Student: Which surface of the target, a bacterial polymerase nucleotidyl transferase domain-containing protein, does this minibinder cover?

Target: MKITKDKNLKIFIDQLRKHFGRNLKKIILFGSRARGDYTDDSDYDFILIFDEVTPQIKNKLDGLCLEMLLEHEMVISDFALTEEDLERKRYEPFIMNAKREGVLL

Starting binder: MTSEEIVRRAHDLLRELVRDQPERRDFAFEILDRAIDHLRENPYSERARRKIKAALRNLFKRLQLSDRDADELFDLIIAVVDAEN

The two are predicted to dock like this:
């Protein structure tokens, strides 16, 4: 199934852009949902790149993730990072996985 | 034990788990209340049970709580649903 035809993914992406606007620079899906070898029970793994990551940004993101669970049974595993964080963490396994398999949304 | 007594025990457990995070208490109780309601609406769905269990583990990480804590709460939620059905 194409990623762009995933209804819940589209809802989440729309909500991310609505809530965060230009502060959210990149949305990167990785893991099984990006590779295509997922099951219905698989989490959606994201790297989300912001201009800055404040406690307010984290609180809004956690609330959105709870909403996606409650309304759509969508389990989201996310890493909220700046570009500086991304460079600093470049050798961590999840970053290396996202570079290899990630889908920029 | 009645389902209402189990619900109260689940709230008491969660209150203890998040006692050091008073600003996150409302979020935690919303997780619990919504998870109970979802499973009440789907009492025999294995898919719903698996999704809620995984969701609790994911959401508990956001509260800096362990998978074991999430699983303990999940067992109480299942006990509520079982007591009602």

Tutor: It covers a helix bearing the target's Asp62, Leu66, Leu69 and Leu70, a neighbouring strand, and acidic loops. All structures and outcomes here are computed from models, not measured.

Student: The first trial combines Arg24Asn and Arg47His, replacing salt bridges to the target's Asp62 and Glu73. How would affinity compare?

Tutor: It is predicted to be lower. No reliable pose emerges, so the cause is unclear, and the starting design remains the current lead.

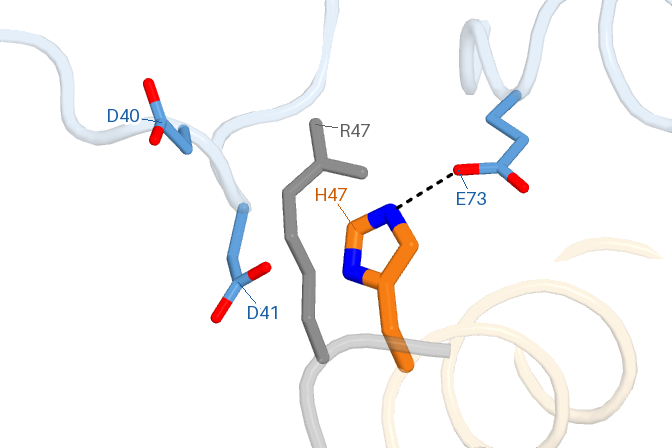
Arg47His near the target's Asp40, Asp41 and Glu73, with the old side chain gray, the new orange and target residues blue. Here and below, any dashes link polar atoms that lie close in one sampled model; the text counts only contacts that most of the models share.

Student: The binder's Phe29, in helix 2, has no stable target contact. Is binding preserved with Phe29Met?

Tutor: Preserved and improved, in the prediction, so we keep it. Methionine makes no lasting contact either; nearby contacts rearrange, suggesting an indirect effect.

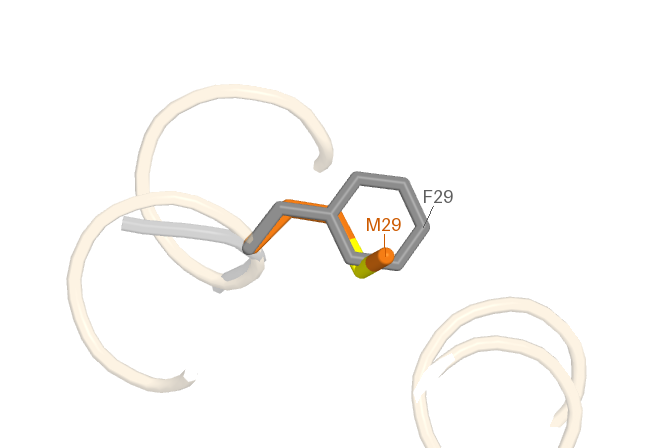
Phe29Met, with the old binder laid onto the new pose and no target residue close enough to draw.

Student: Ile52, in binder helix 3, grazes the target's Leu70. What does Ile52Lys do to complex formation?

Tutor: It is predicted to disfavour it. Lysine pairs with the target's Glu73, but the pose shifts and the binder's Arg47 loses that partner, perhaps merely trading one bridge for another.

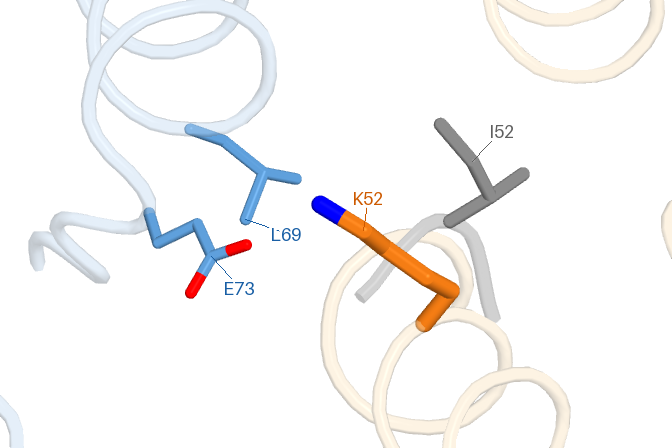
Ile52Lys near the target's Leu69 and Glu73, with the old binder laid onto the new pose.

Student: Leu59, also in helix 3, rests against the target's Leu66. What is expected of Leu59Phe?

Tutor: Binding is likely much improved, making this the current lead. The ring lies against the target's Asp62, and the binder's Arg24 and Arg34 gain packing in a shifted pose. The larger side chain may seat the helices better.

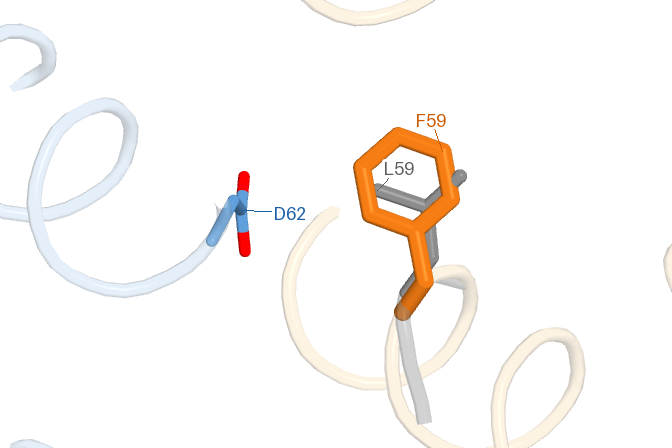
Leu59Phe beside the target's Asp62, with the old binder laid onto the new pose.

Student: The binder's Arg24 now contacts the target's Pro55, Lys58, Asn59 and Asp62, while its Asn58 hydrogen-bonds to target Asp43, Ser77 and the Ile76 backbone. What happens with Arg24Gly and Asn58Met?

Tutor: Predicted affinity falls sharply. Glycine loses those contacts, and methionine packs against the strand without hydrogen bonds. Either loss could be responsible.

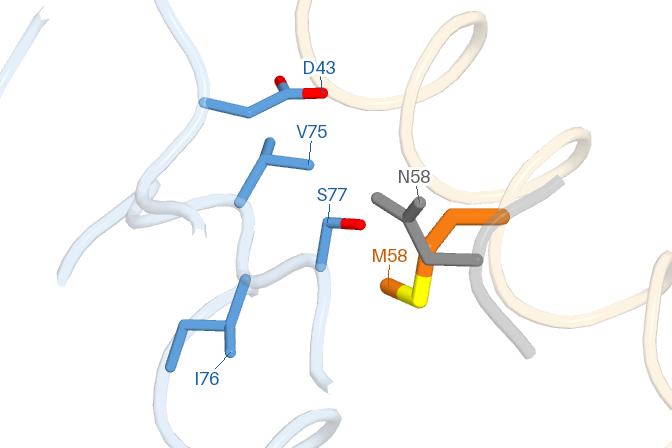
Asn58Met beside the target's Asp43, Val75, Ile76 and Ser77.

Student: Ala35, in binder helix 2, makes no consistent target contact. Would Ala35Leu loosen the hold?

Tutor: No, it is predicted to tighten it, and it carries forward. Leucine reaches the target's Leu66, probably burying hydrophobic surface that alanine cannot.

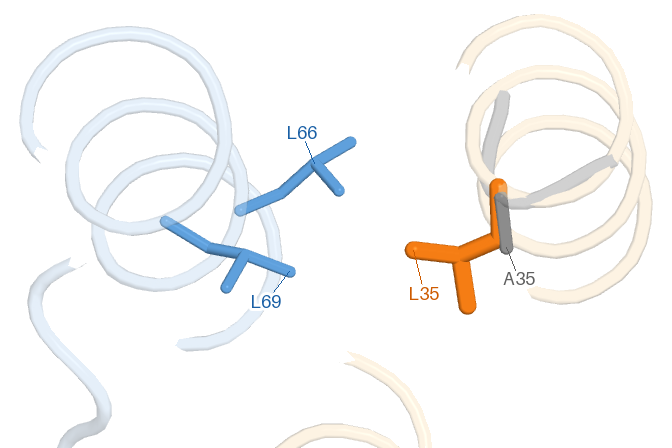
Ala35Leu near the target's Leu66 and Leu69.

Student: The binder's Arg62 bridges to the target's Asp62 and Asp78 and touches Cys65. How would Arg62Glu compare?

Tutor: Predicted affinity is roughly unchanged, so the current lead stays. Glutamate sits near the target's like-charged Asp62 but pairs with its Lys58, which may compensate.

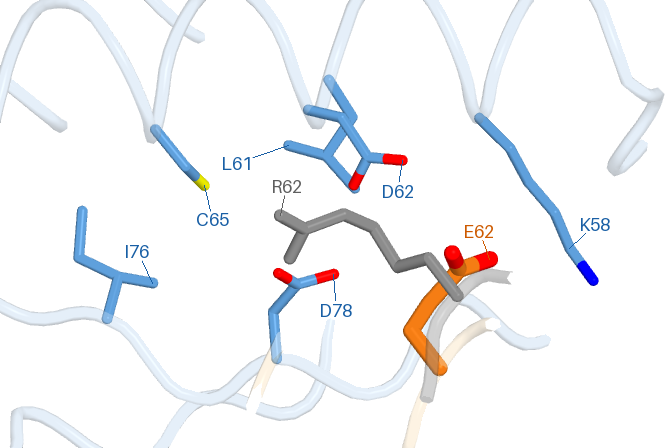
Arg62Glu among the target's Lys58, Leu61, Asp62, Cys65, Ile76 and Asp78.

Student: The binder's Phe27 lies against target Asn59, Asp62 and Gly63, while its Glu46 has no steady partner. Does binding survive Phe27Ile with Glu46Arg?

Tutor: It is predicted to improve, and both join the current lead. Isoleucine touches only the target's Asn59, and arginine finds no steady partner. Extra positive charge might suit the acidic loops, but neither substitution is isolated.

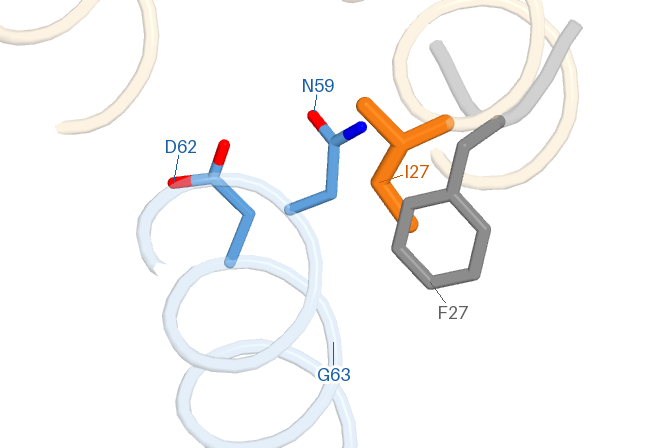
Phe27Ile beside the target's Asn59, Asp62 and Gly63.

Student: The binder's Ile31 leans on the target's Leu66. How does Ile31Tyr affect complex formation?

Tutor: It is predicted to leave it unaffected. Tyrosine adds hydrogen bonds to the target backbone at Asp62 and Leu66, but the binder's Asn58 loses one to the strand, possibly cancelling the gain.

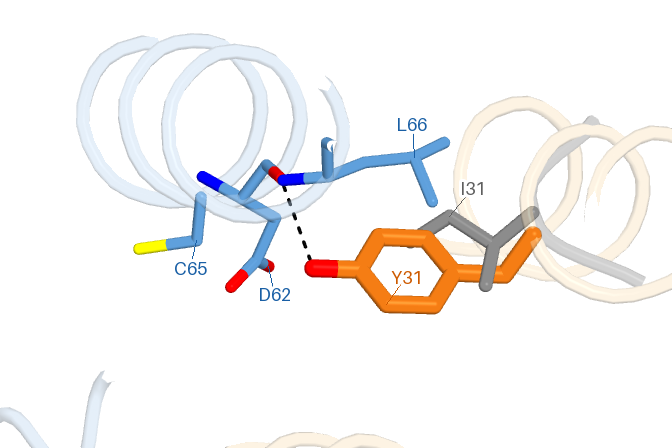
Ile31Tyr near the target's Asp62, Cys65 and Leu66.

Student: The binder's Ala55 sits against the target's Leu69. What is expected of Ala55Ile?

Tutor: Binding is likely comparable. Isoleucine meets the same leucine, so the extra bulk seems to add little.

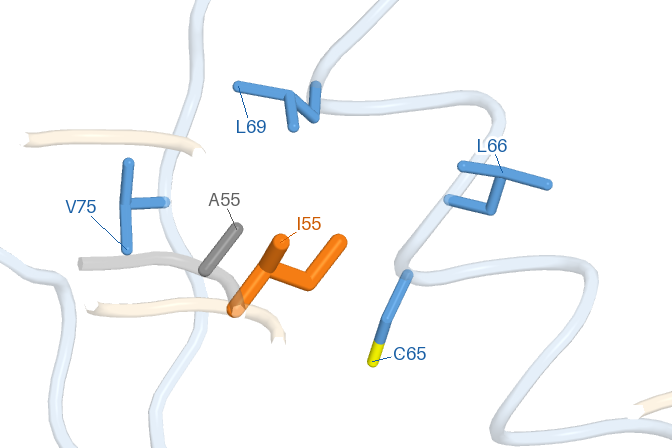
Ala55Ile among the target's Cys65, Leu66, Leu69 and Val75.

Student: The binder's Arg47 pairs with the target's Asp40 and Glu73. What happens with Arg47Lys?

Tutor: Computed affinity holds steady. Lysine keeps only the Glu73 bridge, suggesting that the other is dispensable.

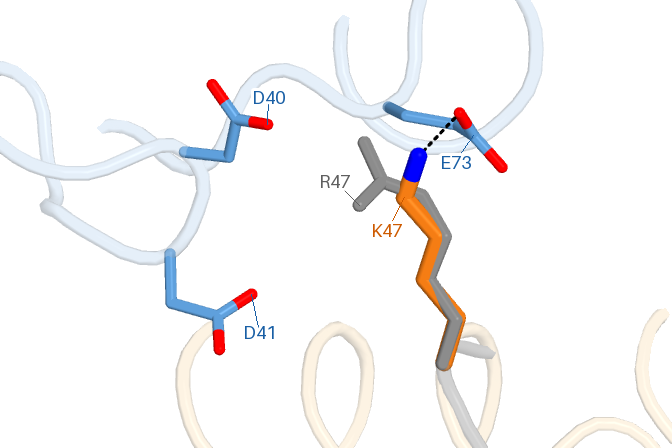
Arg47Lys near the target's Asp40, Asp41 and Glu73.

Student: The binder's Arg24 engages target Lys58, Asn59 and Asp62, while its Arg49 has no stable contact. Would Arg24Asn with Arg49Gln loosen the hold?

Tutor: No, the predicted hold is unchanged. Asparagine keeps a hydrogen bond to the target's Asn59, and glutamine stays unengaged. The salt bridge appears optional in this design.

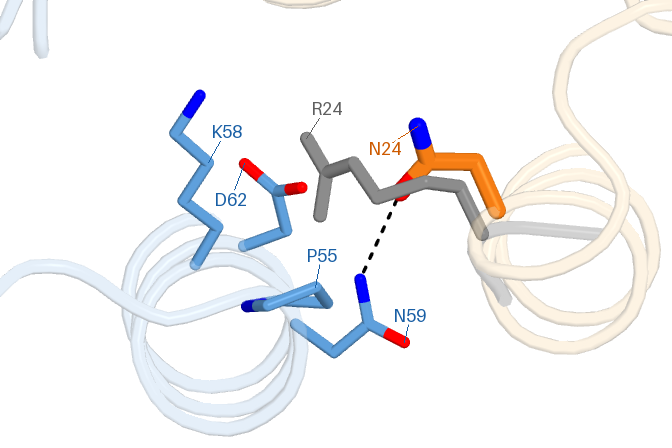
Arg24Asn near the target's Pro55, Lys58, Asn59 and Asp62.

Student: The binder's Glu23 touches the target's Pro55 and bonds through its backbone to Asn59; its Leu35 meets target Leu66. How would Glu23Arg with Leu35Ala compare?

Tutor: Predicted affinity is lower. Arginine keeps both contacts, whereas alanine loses the target's Leu66. Undoing that earlier gain is the likelier cause.

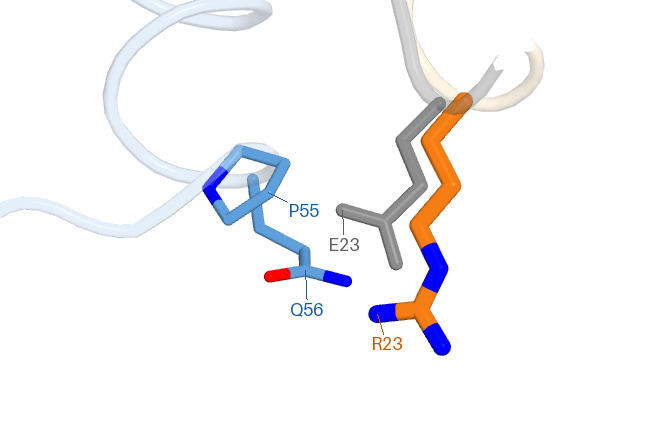
Glu23Arg near the target's Pro55 and Gln56.

Student: The binder's Lys51 bonds to the target's Asp40 backbone and touches Val75; its Phe59 rests on target Asp62. Is binding preserved with Lys51Leu and Phe59Lys?

Tutor: No, it is greatly reduced in the prediction, although the new lysine bridges to the target's Asp62 and Asp78. Leucine packs against target Glu73 and Val75 but loses the hydrogen bond. That loss, the missing ring or the cost of burying charge could each contribute.

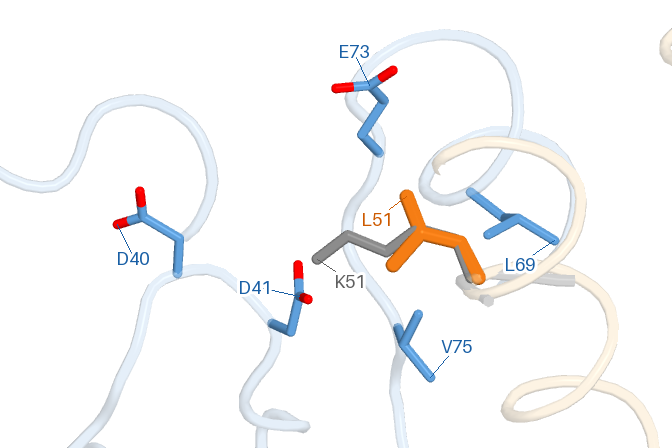
Lys51Leu among the target's Asp40, Asp41, Leu69, Glu73 and Val75.

Student: The binder's Arg47 has its two salt bridges, and its Ala54 brushes target Asp43 and Val75. What do Arg47Asn and Ala54Gly do to complex formation?

Tutor: They are predicted to leave it unaffected. Both replacements only graze the target, so even these bridges seem expendable here.

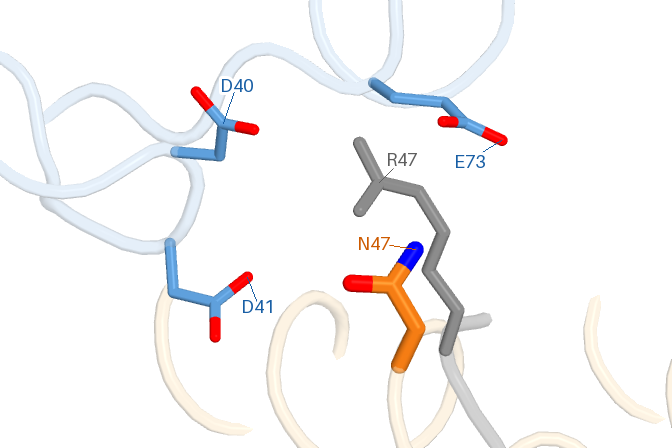
Arg47Asn near the target's Asp40, Asp41 and Glu73.

Student: What is expected of Glu23Asn, where the binder meets the target's Pro55 and Asn59?

Tutor: Binding is likely comparable. Both contacts persist, plausibly because the hydrogen bond uses the binder's backbone.

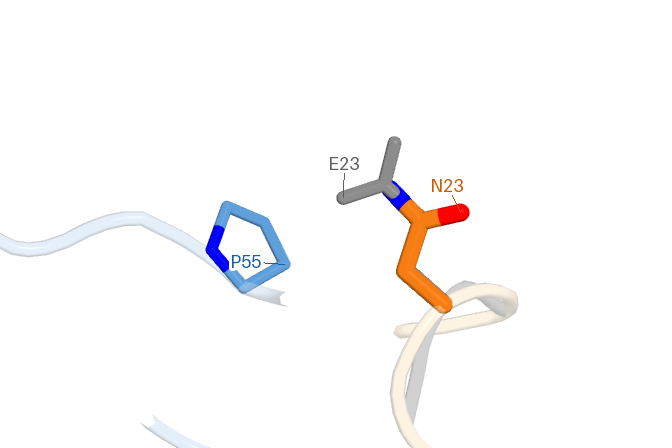
Glu23Asn beside the target's Pro55.

Student: The binder's Ala54 skims target Asp43 and Val75, and its Phe59 lies against target Asp62. What happens with Ala54Pro and Phe59Tyr?

Tutor: Modelled affinity holds steady. Proline, though often awkward in helices, nestles against the target's Val75. Tyrosine keeps the ring on target Asp62, which may be what that position needs.

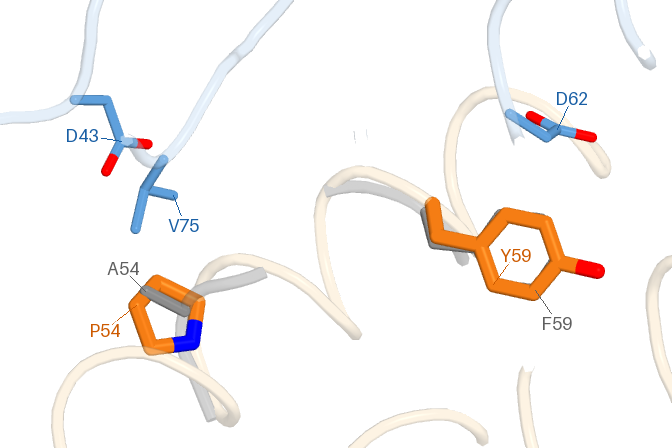
Ala54Pro and Phe59Tyr near the target's Asp43, Asp62 and Val75.

Student: Would Glu23Arg alone, at the contact with target Pro55 and Asn59, loosen the hold?

Tutor: No, the predicted hold is unchanged, as are both contacts. That points to Leu35Ala as the cause of the earlier paired loss.

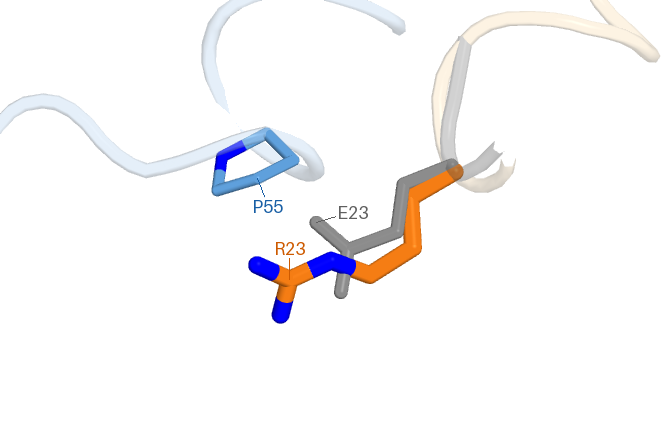
Glu23Arg beside the target's Pro55.

Student: Which design is best overall?

Tutor: The one carrying Phe27Ile, Phe29Met, Ala35Leu, Glu46Arg and Leu59Phe. It is predicted to bind far better than the start, with a confidently modelled interface.

Final binder: MTSEEIVRRAHDLLRELVRDQPERRDIAMEILDRLIDHLRENPYSRRARRKIKAALRNFFKRLQLSDRDADELFDLIIAVVDAEN

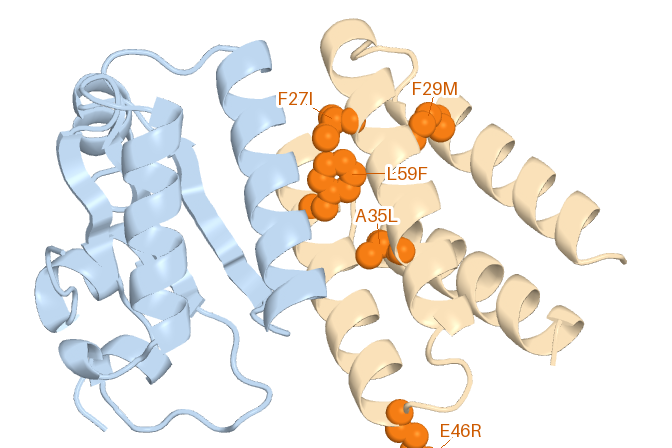
The final complex, target pale blue and binder pale orange, with side chains that differ from the start as orange spheres.

Student: So what does this target want from a binder?

Tutor: The predictions favour hydrophobic cover along its helix: an aromatic ring at binder position 59 against the target's Asp62, and leucine at 35 joining the binder's Ile31 over target Leu66. Methionine at binder position 29 seems to help indirectly.

They also favour keeping the binder's Lys51 and Asn58, which hydrogen-bond to the target's loop and strand, though both are only replaced in paired substitutions. Binder positions 23, 47 and 62 tolerate changes of charge in the later designs, and extra bulk at 31 or 55 brings no predicted gain.

Avoid shrinking the binder's Leu35 to alanine, putting lysine at 52, or stripping the polar contacts from 24 and 58 together. Be wary of trading the ring at 59 for a charge: in these predictions, a new salt bridge is no guarantee of tighter binding.